# Redesigning a minibinder for a bacterial aldehyde-activating protein

The target is a bacterial aldehyde-activating protein, or possibly one domain of it: MHYSSFCRCGQIQVNLSLPKPIDTYAPRACDCDFCTSRSASYLSDPDGMLQITKAEELEQLKQGSGQAIFWQCKSCHDLIGVTHEFKNGIQGTVNANLFAEGHELQSSIAVSPKTLSPEIKRERWREVWMKVKFTP

The starting design is a 69-residue minibinder: VTEAEIQLALALKAASLRSLYENRRRFASPAAYRRAERRVRRFFNRLLHRLNEEYDRQQRARGGKPLFQ

Structure prediction before any mutation:
């Protein structure tokens, strides 16, 4: 299943490959201040893939220890996704709001990753997040 | 349906979103801008869904690859 979307200003294209239809997924809504201020929720599948175009038009935001990198459009500041670089490659998750229009996503599930140790967070990301490719 | 037609629809979606964003302050309110954005996204998402379905059906009939890997 392949889905494409854009940031609010159309600069960044996002391509999402999922093993199941997107409407079978419940986005995960993080309760941290950054995510709640953006009304952010996230989609991933360990068998999926996320492609993000025009990496030079993105800006990075780090939080806390800098383990996860938040990516937003330089121009419109729309949140694209979140990544972590493991030794064997980049994994991440995508902002579900980019796909909300025209798809009937499941209701969001509240999650509280801030209660987990850094080590447990990384293992959870390895199990749940998808491969990420940045392209020009 | 051709790959070029799908790429054109993607380019038109991007250009439409850019035009709305560049003119967002000319809308009666931020909410009016976001309603216009939602209508554009809904239109192109329906169009692209149909184009991608037809392209993939044609590729399966010819033994070709899906558009995205």
């Amino acid at each position: 299943m392949h889905y494409s979307s854009f940031c609010r200003c159309g600069q960044i294209q996002v391509n999402l490959s999922l093993p199941k239809p997107i409407d079978t997924y419940a986005p995960r809504a993080c309760d941290c201040d950054f995510c709640t201020s953006r009304s952010a929720s996230y989609l991933s599948d360990p068998d999926g893939m996320l492609q993000i175009t025009k990496a030079e038009e993105l800006e990075q935001l780090k939080q806390g220890s800098g383990q996860a990198i938040f990516w937003q459009c330089k121009s419109c500041h729309d949140l694209i996704g979140v990544t972590h670089e493991f030794k064997n490659g980049i994994q991440g998750t995508v902002n579900a709001n980019l796909f909300a229009e025209g798809h009937e996503l499941q209701s969001s599930i509240a999650v509280s990753p801030k209660t987990l140790s850094p080590e447990i967070k990384r293992e959870r990301w390895r199990e749940v997040w998808m491969k990420v490719k940045f392209t020009p | 349906v051709t790959e070029a037609e799908i790429q054109l629809a993607l380019a038109l979606k991007a250009a439409s979103l850019r035009s709305l964003y560049e003119n967002r302050r000319r809308f009666a309110s931020p909410a009016a801008y976001r309603r216009a954005e939602r209508r554009v996204r809904r239109f192109f998402n329906r169009l692209l869904h149909r184009l991608n379905e037809e392209y993939d059906r044609q590729q399966r009939a010819r033994g070709g690859k899906p558009l995205f890997q």

Every structure, outcome and effect on binding described here is predicted by computation, and none has been measured.

(1) The first mutant makes two replacements in the binder's second helix, Glu37→Gln and Asn45→Arg, and is far inferior to the starting design by the score. Originally, Glu37 forms a salt bridge with the target's Arg8, and Asn45 hydrogen-bonds to the backbone of the target's Glu101. The mutant cannot be placed reliably on the target, so its contacts are unknown. Glutamine lacks the charge for the bridge, and arginine may be too long for asparagine's spot. Either could be responsible.

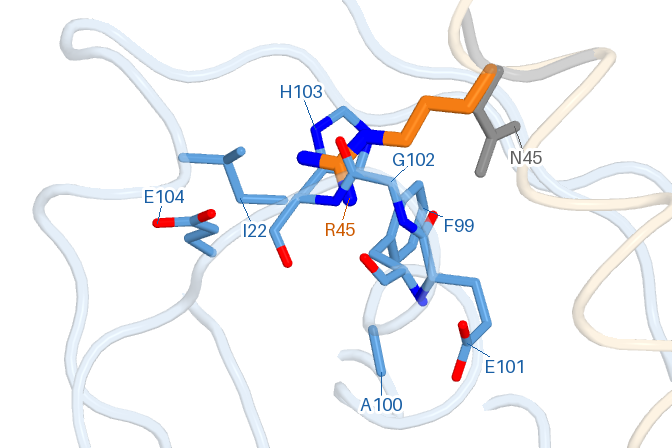
Asn45→Arg, overlaid on the earlier pose near target Phe99, Glu101 and His103, with the old side chain gray, the new one orange and target residues blue. Dashes in these pictures mark polar contacts in a single prediction; the text counts only contacts that most of the models share.

(2) Lys13→Arg in the first helix, with Tyr33→His in the second, also scores far below the starting design. Arg13 keeps lysine's contact with the target's Phe6 and adds packing and a hydrogen bond with neighboring Ser5. However, His33 only grazes the target's Arg8, where tyrosine rested against it, and the binder's Tyr21 loses its Arg8 contact too. The loss of aromatic packing around that arginine may outweigh the gains.

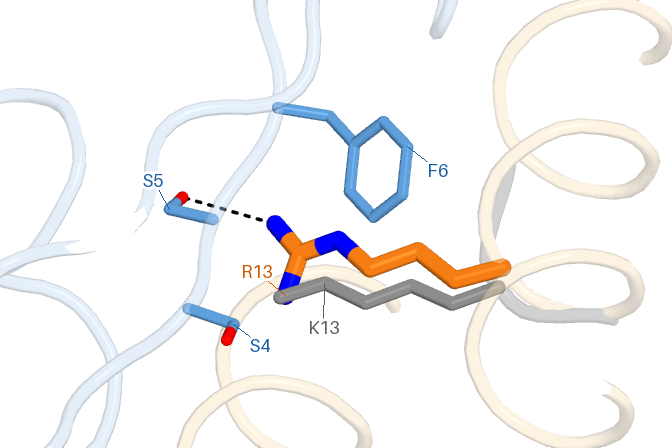
Lys13→Arg beside target Ser4, Ser5 and Phe6.

(3) With Glu37→Gly and Arg42→Gly in the second helix, the score is again far inferior, and the starting design stays. Two salt bridges disappear, one from Glu37 to the target's Arg8 and one from Arg42 to the target's Glu101. The binder's Arg41 picks up a bridge to Glu101 but gives up its hydrogen bonds to target Ser5 and Phe6. Glycine also tends to destabilize helices, which could add to the cost.

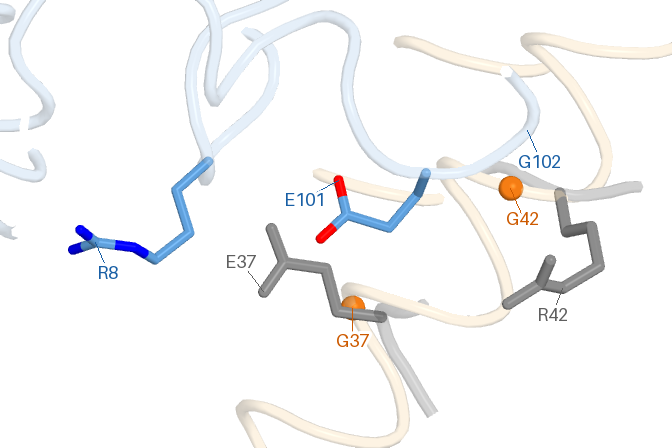
Arg42→Gly and Glu37→Gly with target Arg8, Glu101 and Gly102.

(4) Pairing Leu17→Gln in the first helix with Arg38→Tyr in the second gives a mutant far inferior to the start. Leu17 normally lies against the target's Phe6 and Gly10, and Arg38 against its Glu101. No dependable model of the new complex emerges. Plausibly, a polar amide suits the hydrophobic patch poorly, or the binder misses a positive charge near the glutamate.

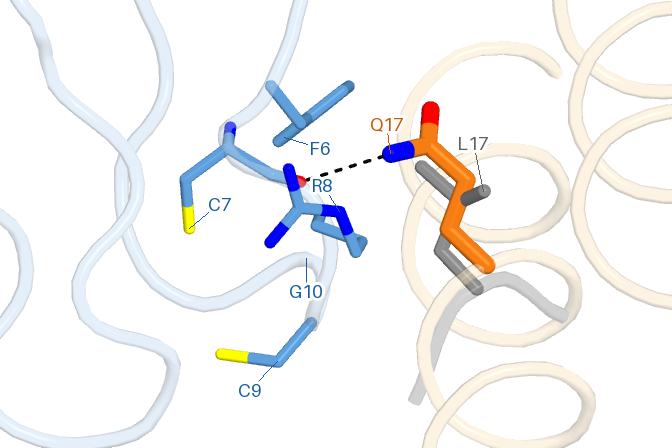
Leu17→Gln beside the target stretch from Phe6 to Gly10.

(5) Asp56→Asn, late in the second helix, and Phe68→Trp, in the tail loop, are together superior by the score, and this mutant becomes the best design so far. Asp56 had no stable contact, whereas Asn56 touches the target's His2 and hydrogen-bonds to it. Phe68 reached only His2, while the larger tryptophan also covers target Tyr3, Asn15, Leu16 and Met49. The tail now seems to anchor the binder on the target's strands, though either replacement could supply the gain.

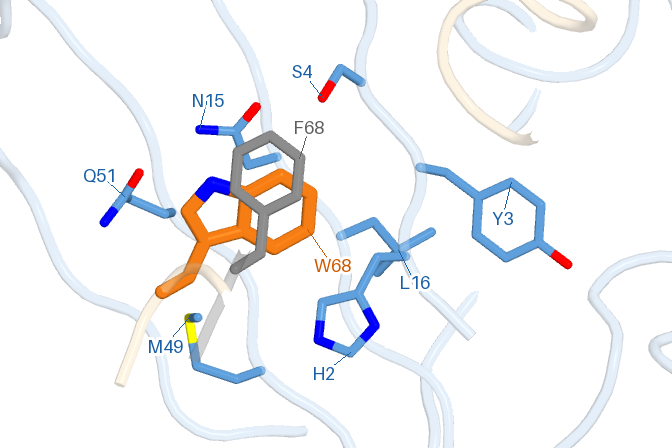
Phe68→Trp among target His2, Tyr3, Asn15, Leu16 and Met49.

(6) Against this new design, Arg41→Met with Asn56→Pro, both in the second helix, is far inferior by the score. Arg41 had been hydrogen-bonding to the target's Ser5 and to the backbone of its Phe6 and Cys7, a job methionine's side chain cannot do. Proline removes the amide that bonded to target His2 and may distort the helix. Both explanations rest on chemistry alone, since the mutant's position on the target is uncertain.

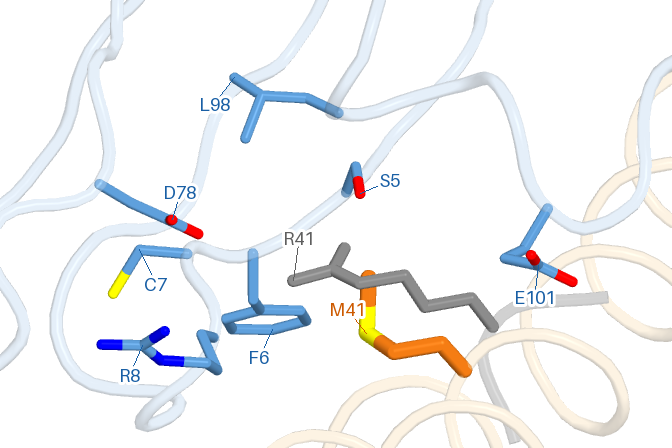
Arg41→Met with target Ser5, Phe6, Cys7, Asp78 and Glu101.

(7) A single replacement in the tail loop, Leu67→Arg, proves inferior to the best design so far. Leucine and arginine both merely brush the target's His2, and the binder's Lys13 even gains a hydrogen bond to the backbone of target Ser4. The contacts do not explain the decline.

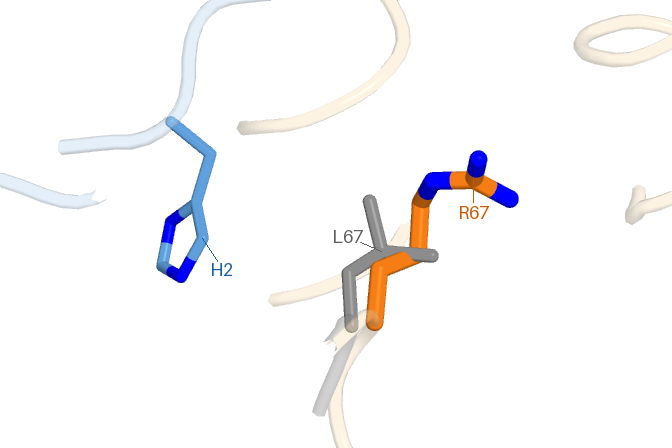
Leu67→Arg near target His2.

(8) Arg42→Asn, alone in the second helix, is far inferior by the score. In the best design so far, arginine lies against the target's Glu101 and Gly102, but the shorter, neutral asparagine reaches only Gly102. With no second replacement to share the blame, this suggests that the acidic target loop favors a long, positive side chain here, which also fits the earlier glycine result.

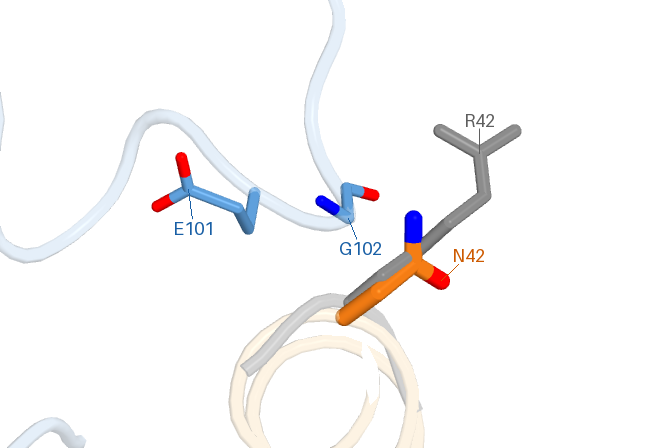
Arg42→Asn beside target Glu101 and Gly102.

(9) The score rates Arg38→Asn in the second helix, combined with Trp68→Thr in the tail, as inferior. Position 38 still touches the target's Glu101. The visible change is at position 68, where threonine makes a backbone hydrogen bond to target His2 but loses all of tryptophan's broad packing. That lost surface is a likely cause, although removing the charge at 38 may matter too.

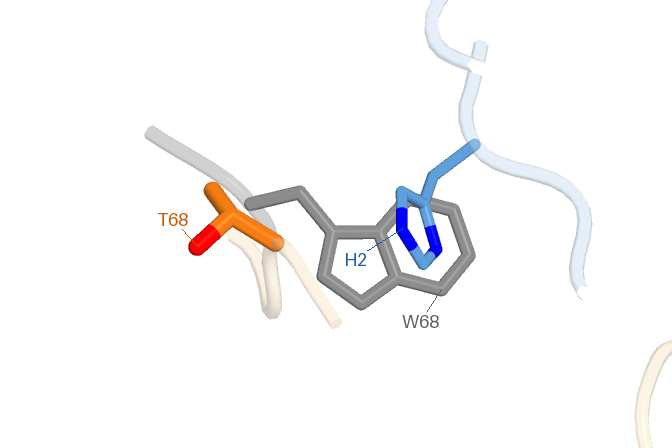
Trp68→Thr near target His2, with the old binder overlaid on the new pose.

(10) Two second-helix replacements, Arg34→Ile and Glu53→Arg, leave the mutant far inferior to the best design so far. Isoleucine removes a positive charge close to the target's Arg8, which would seem helpful. But Glu53 had rested on target Met1 and hydrogen-bonded to the backbone of His2, and Arg53 holds no lasting contact. The binder's Leu48 and His49 also lose contacts with that strand, so loosening this end of the helix probably outweighs any relief from repulsion.

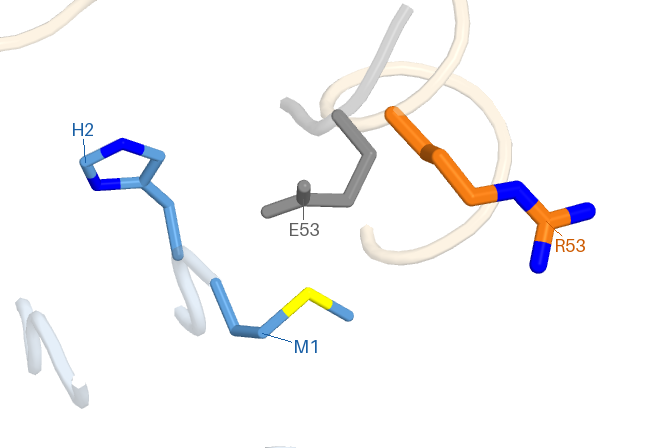
Glu53→Arg beside target Met1 and His2.

(11) Leu10→Tyr in the first helix and Glu53→Trp in the second yield a far inferior score. Leu10 had fitted against the target's Phe6 and Gln13, and Glu53 against the start of the target chain. The prediction settles on no trustworthy arrangement for the mutant. Either bulky ring might crowd its site, but there are no reliable contacts to confirm this.

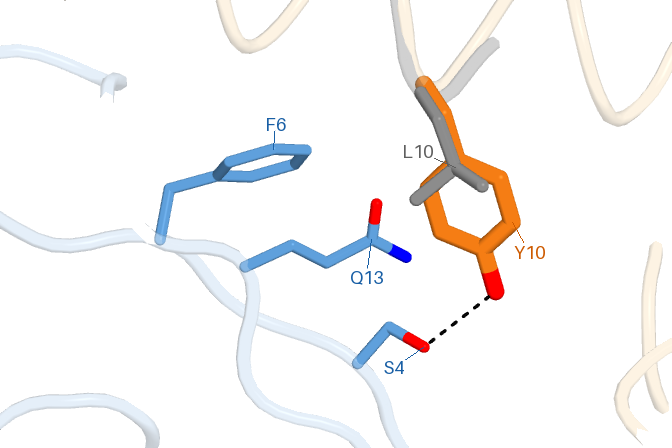
Leu10→Tyr with target Ser4, Phe6 and Gln13.

(12) Reverting the tail residue, Trp68→Phe, is inferior by the score. Phenylalanine touches only the target's Asn15, where tryptophan also spans His2, Tyr3, Leu16 and Met49. Because the binder keeps Asn56, this comparison isolates position 68 and shows that tryptophan contributes in its own right, presumably because its double ring covers more of the strand surface.

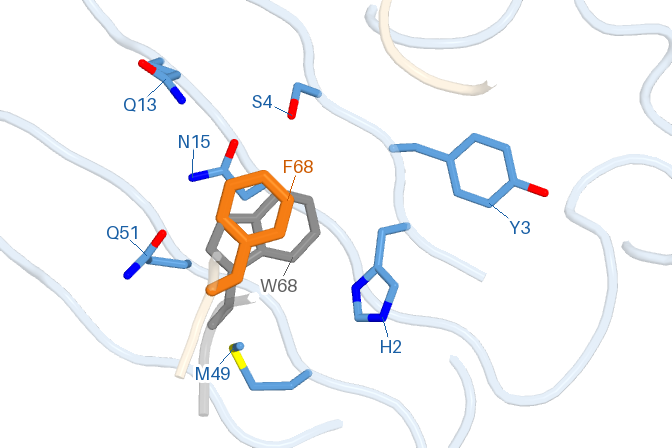
Trp68→Phe among target His2, Tyr3, Asn15 and Met49.

(13) A mutant with Leu8→Arg and Leu10→Ala, both in the first helix, is superior by the score, and both replacements are carried forward. Position 8 has no consistent target contact before or after. Ala10 keeps the contact with target Phe6 and drops the one with Gln13. Elsewhere, the binder's Arg18 gains a backbone-to-backbone hydrogen bond with target Cys9, and its Asn45 bonds to target Ser5. A smaller residue may let the helices seat better, though an indirect benefit from Arg8 on the binder is also possible.

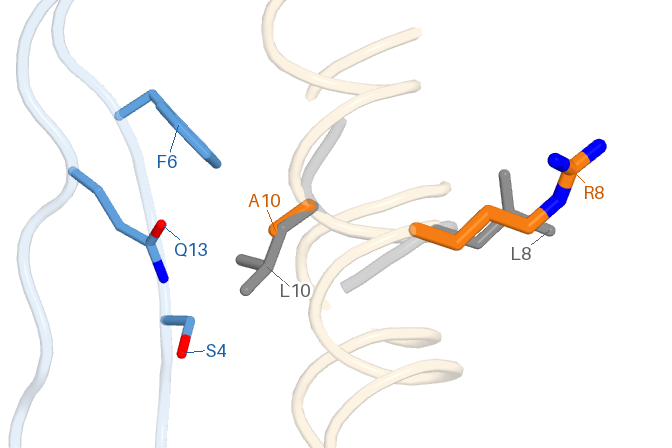
Leu10→Ala and Leu8→Arg with target Ser4, Phe6 and Gln13.

(14) Ala10→Ile in the first helix, together with Arg38→Lys in the second, is far inferior to that design. Isoleucine touches target Phe6 and regains Gln13, and lysine still meets target Glu101, but the binder's Trp68 loses contact with target Leu16 and Ser17. These modest shifts do not fully explain so large a drop. A branched side chain at 10 may nudge the binder out of place, though lysine's share is unknown.

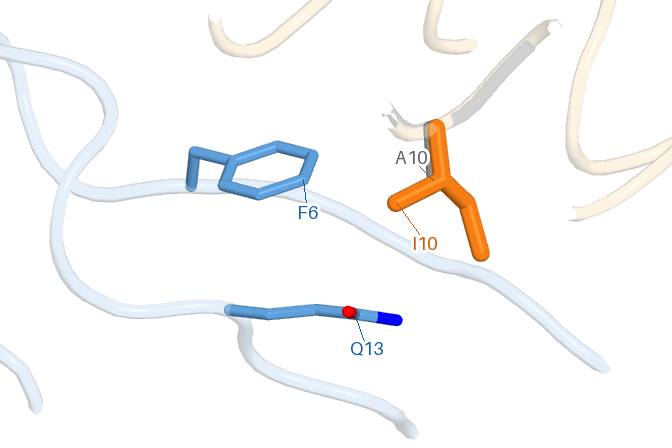
Ala10→Ile beside target Phe6 and Gln13.

(15) Combining Leu17→Ile in the first helix with Glu37→Arg in the second is far inferior by the score. The complex is too uncertain to read contacts from. Reversing the charge at 37 would turn the salt bridge with the target's Arg8 into a repulsion. Isoleucine, which branches closer to the backbone than leucine, might also fit less well against target Phe6 and Gly10.

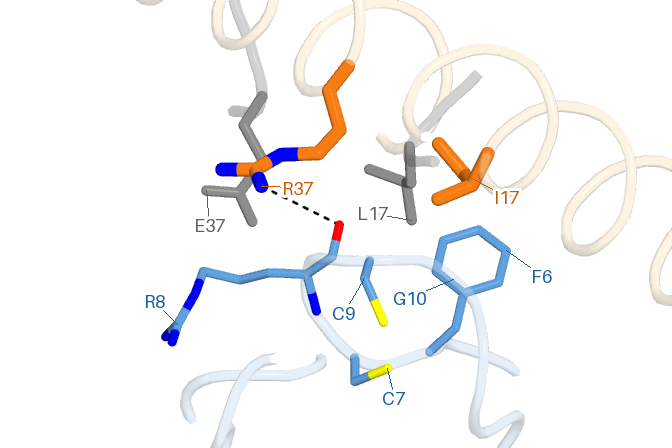
Leu17→Ile and Glu37→Arg along the target stretch from Phe6 to Gly10.

(16) Lys13→Tyr, alone in the first helix, is superior by the score and becomes the best design so far. Like lysine, tyrosine hydrogen-bonds to the target's Ser5 and touches its Phe6, but it also packs against Ser5. The gain comes despite hydrogen bonds lost by the binder's Arg18, Tyr21 and Arg41. A rigid ring with a polar tip appears to suit this partly aromatic, partly polar site. Arginine made similar contacts in the second mutant, where the accompanying Tyr33→His obscures its effect.

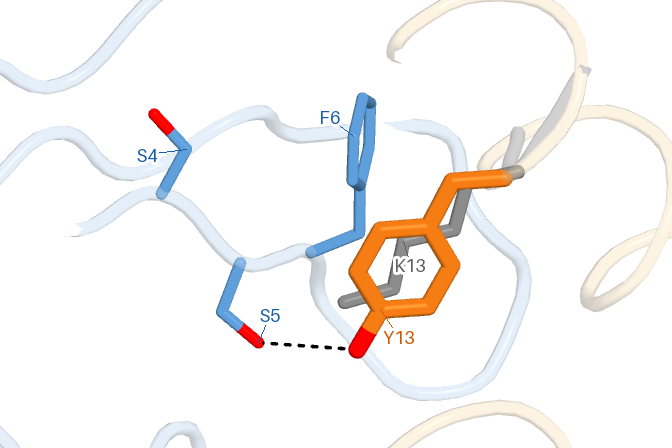
Lys13→Tyr beside target Ser4, Ser5 and Phe6.

(17) Tyr13→Gln in the first helix, with Leu67→Phe in the tail, gives an inferior score, and neither is kept. Glutamine retains the target's Phe6 but loses both the packing and the hydrogen bond at Ser5. Phe67 makes no regular contact, where leucine had skimmed target His2. The salt bridge between the binder's Glu37 and the target's Arg8 also disappears. These losses plausibly outweigh the hydrogen bonds that the binder's Arg18 and Tyr21 recover.

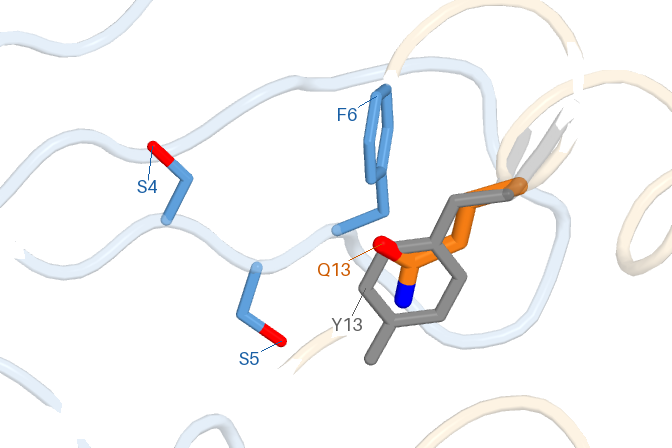
Tyr13→Gln beside target Ser4, Ser5 and Phe6.

The best design overall is mutant 16, which is far superior to the start by the score and has a confidently predicted interface. It carries Leu8→Arg, Leu10→Ala, Lys13→Tyr, Asp56→Asn and Phe68→Trp.

Its sequence is: VTEAEIQRAAALYAASLRSLYENRRRFASPAAYRRAERRVRRFFNRLLHRLNEEYNRQQRARGGKPLWQ

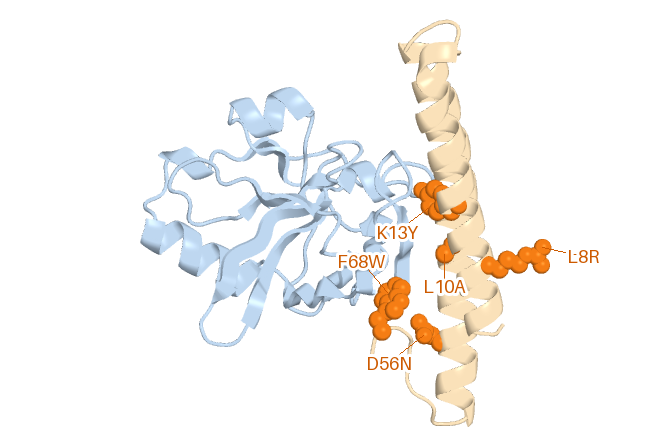
The final complex, with the target pale blue, the binder pale orange and the side chains that differ from the start as orange spheres.

The predictions favor a binder whose first helix covers the target's Phe6 with compact or hydrophobic side chains: Ala10, Ala14 and Leu17. Beside them, tyrosine at 13 combines packing with a hydrogen bond to target Ser5. In the tail, a large aromatic is favored at 68, where tryptophan spreads across the target's strands. Single replacements directly support both Tyr13 and Trp68.

Along the second helix, the predictions favor complementary charges and hydrogen bonds. The target's Arg8 is met by the binder's acidic Glu37, flanked by its Tyr33 and, from the first helix, Tyr21. The target's Glu101 is met by arginines at 38, 41 and 42, with the clearest evidence for Arg42. Farther along, the binder's polar Asn45 bonds to target Ser5 and the Glu101 backbone, while its His49, Asn52, Glu53 and Asn56 bond to target His2.

The changes to avoid, by these predictions, are a smaller residue at 68, a short neutral one at 42 and arginine at 67. Removing or reversing the charge at 37 or 53, adding bulk at 10, replacing Leu17 or Arg41, and putting glycine or proline in the second helix also look unfavorable, although each was tested only alongside another replacement.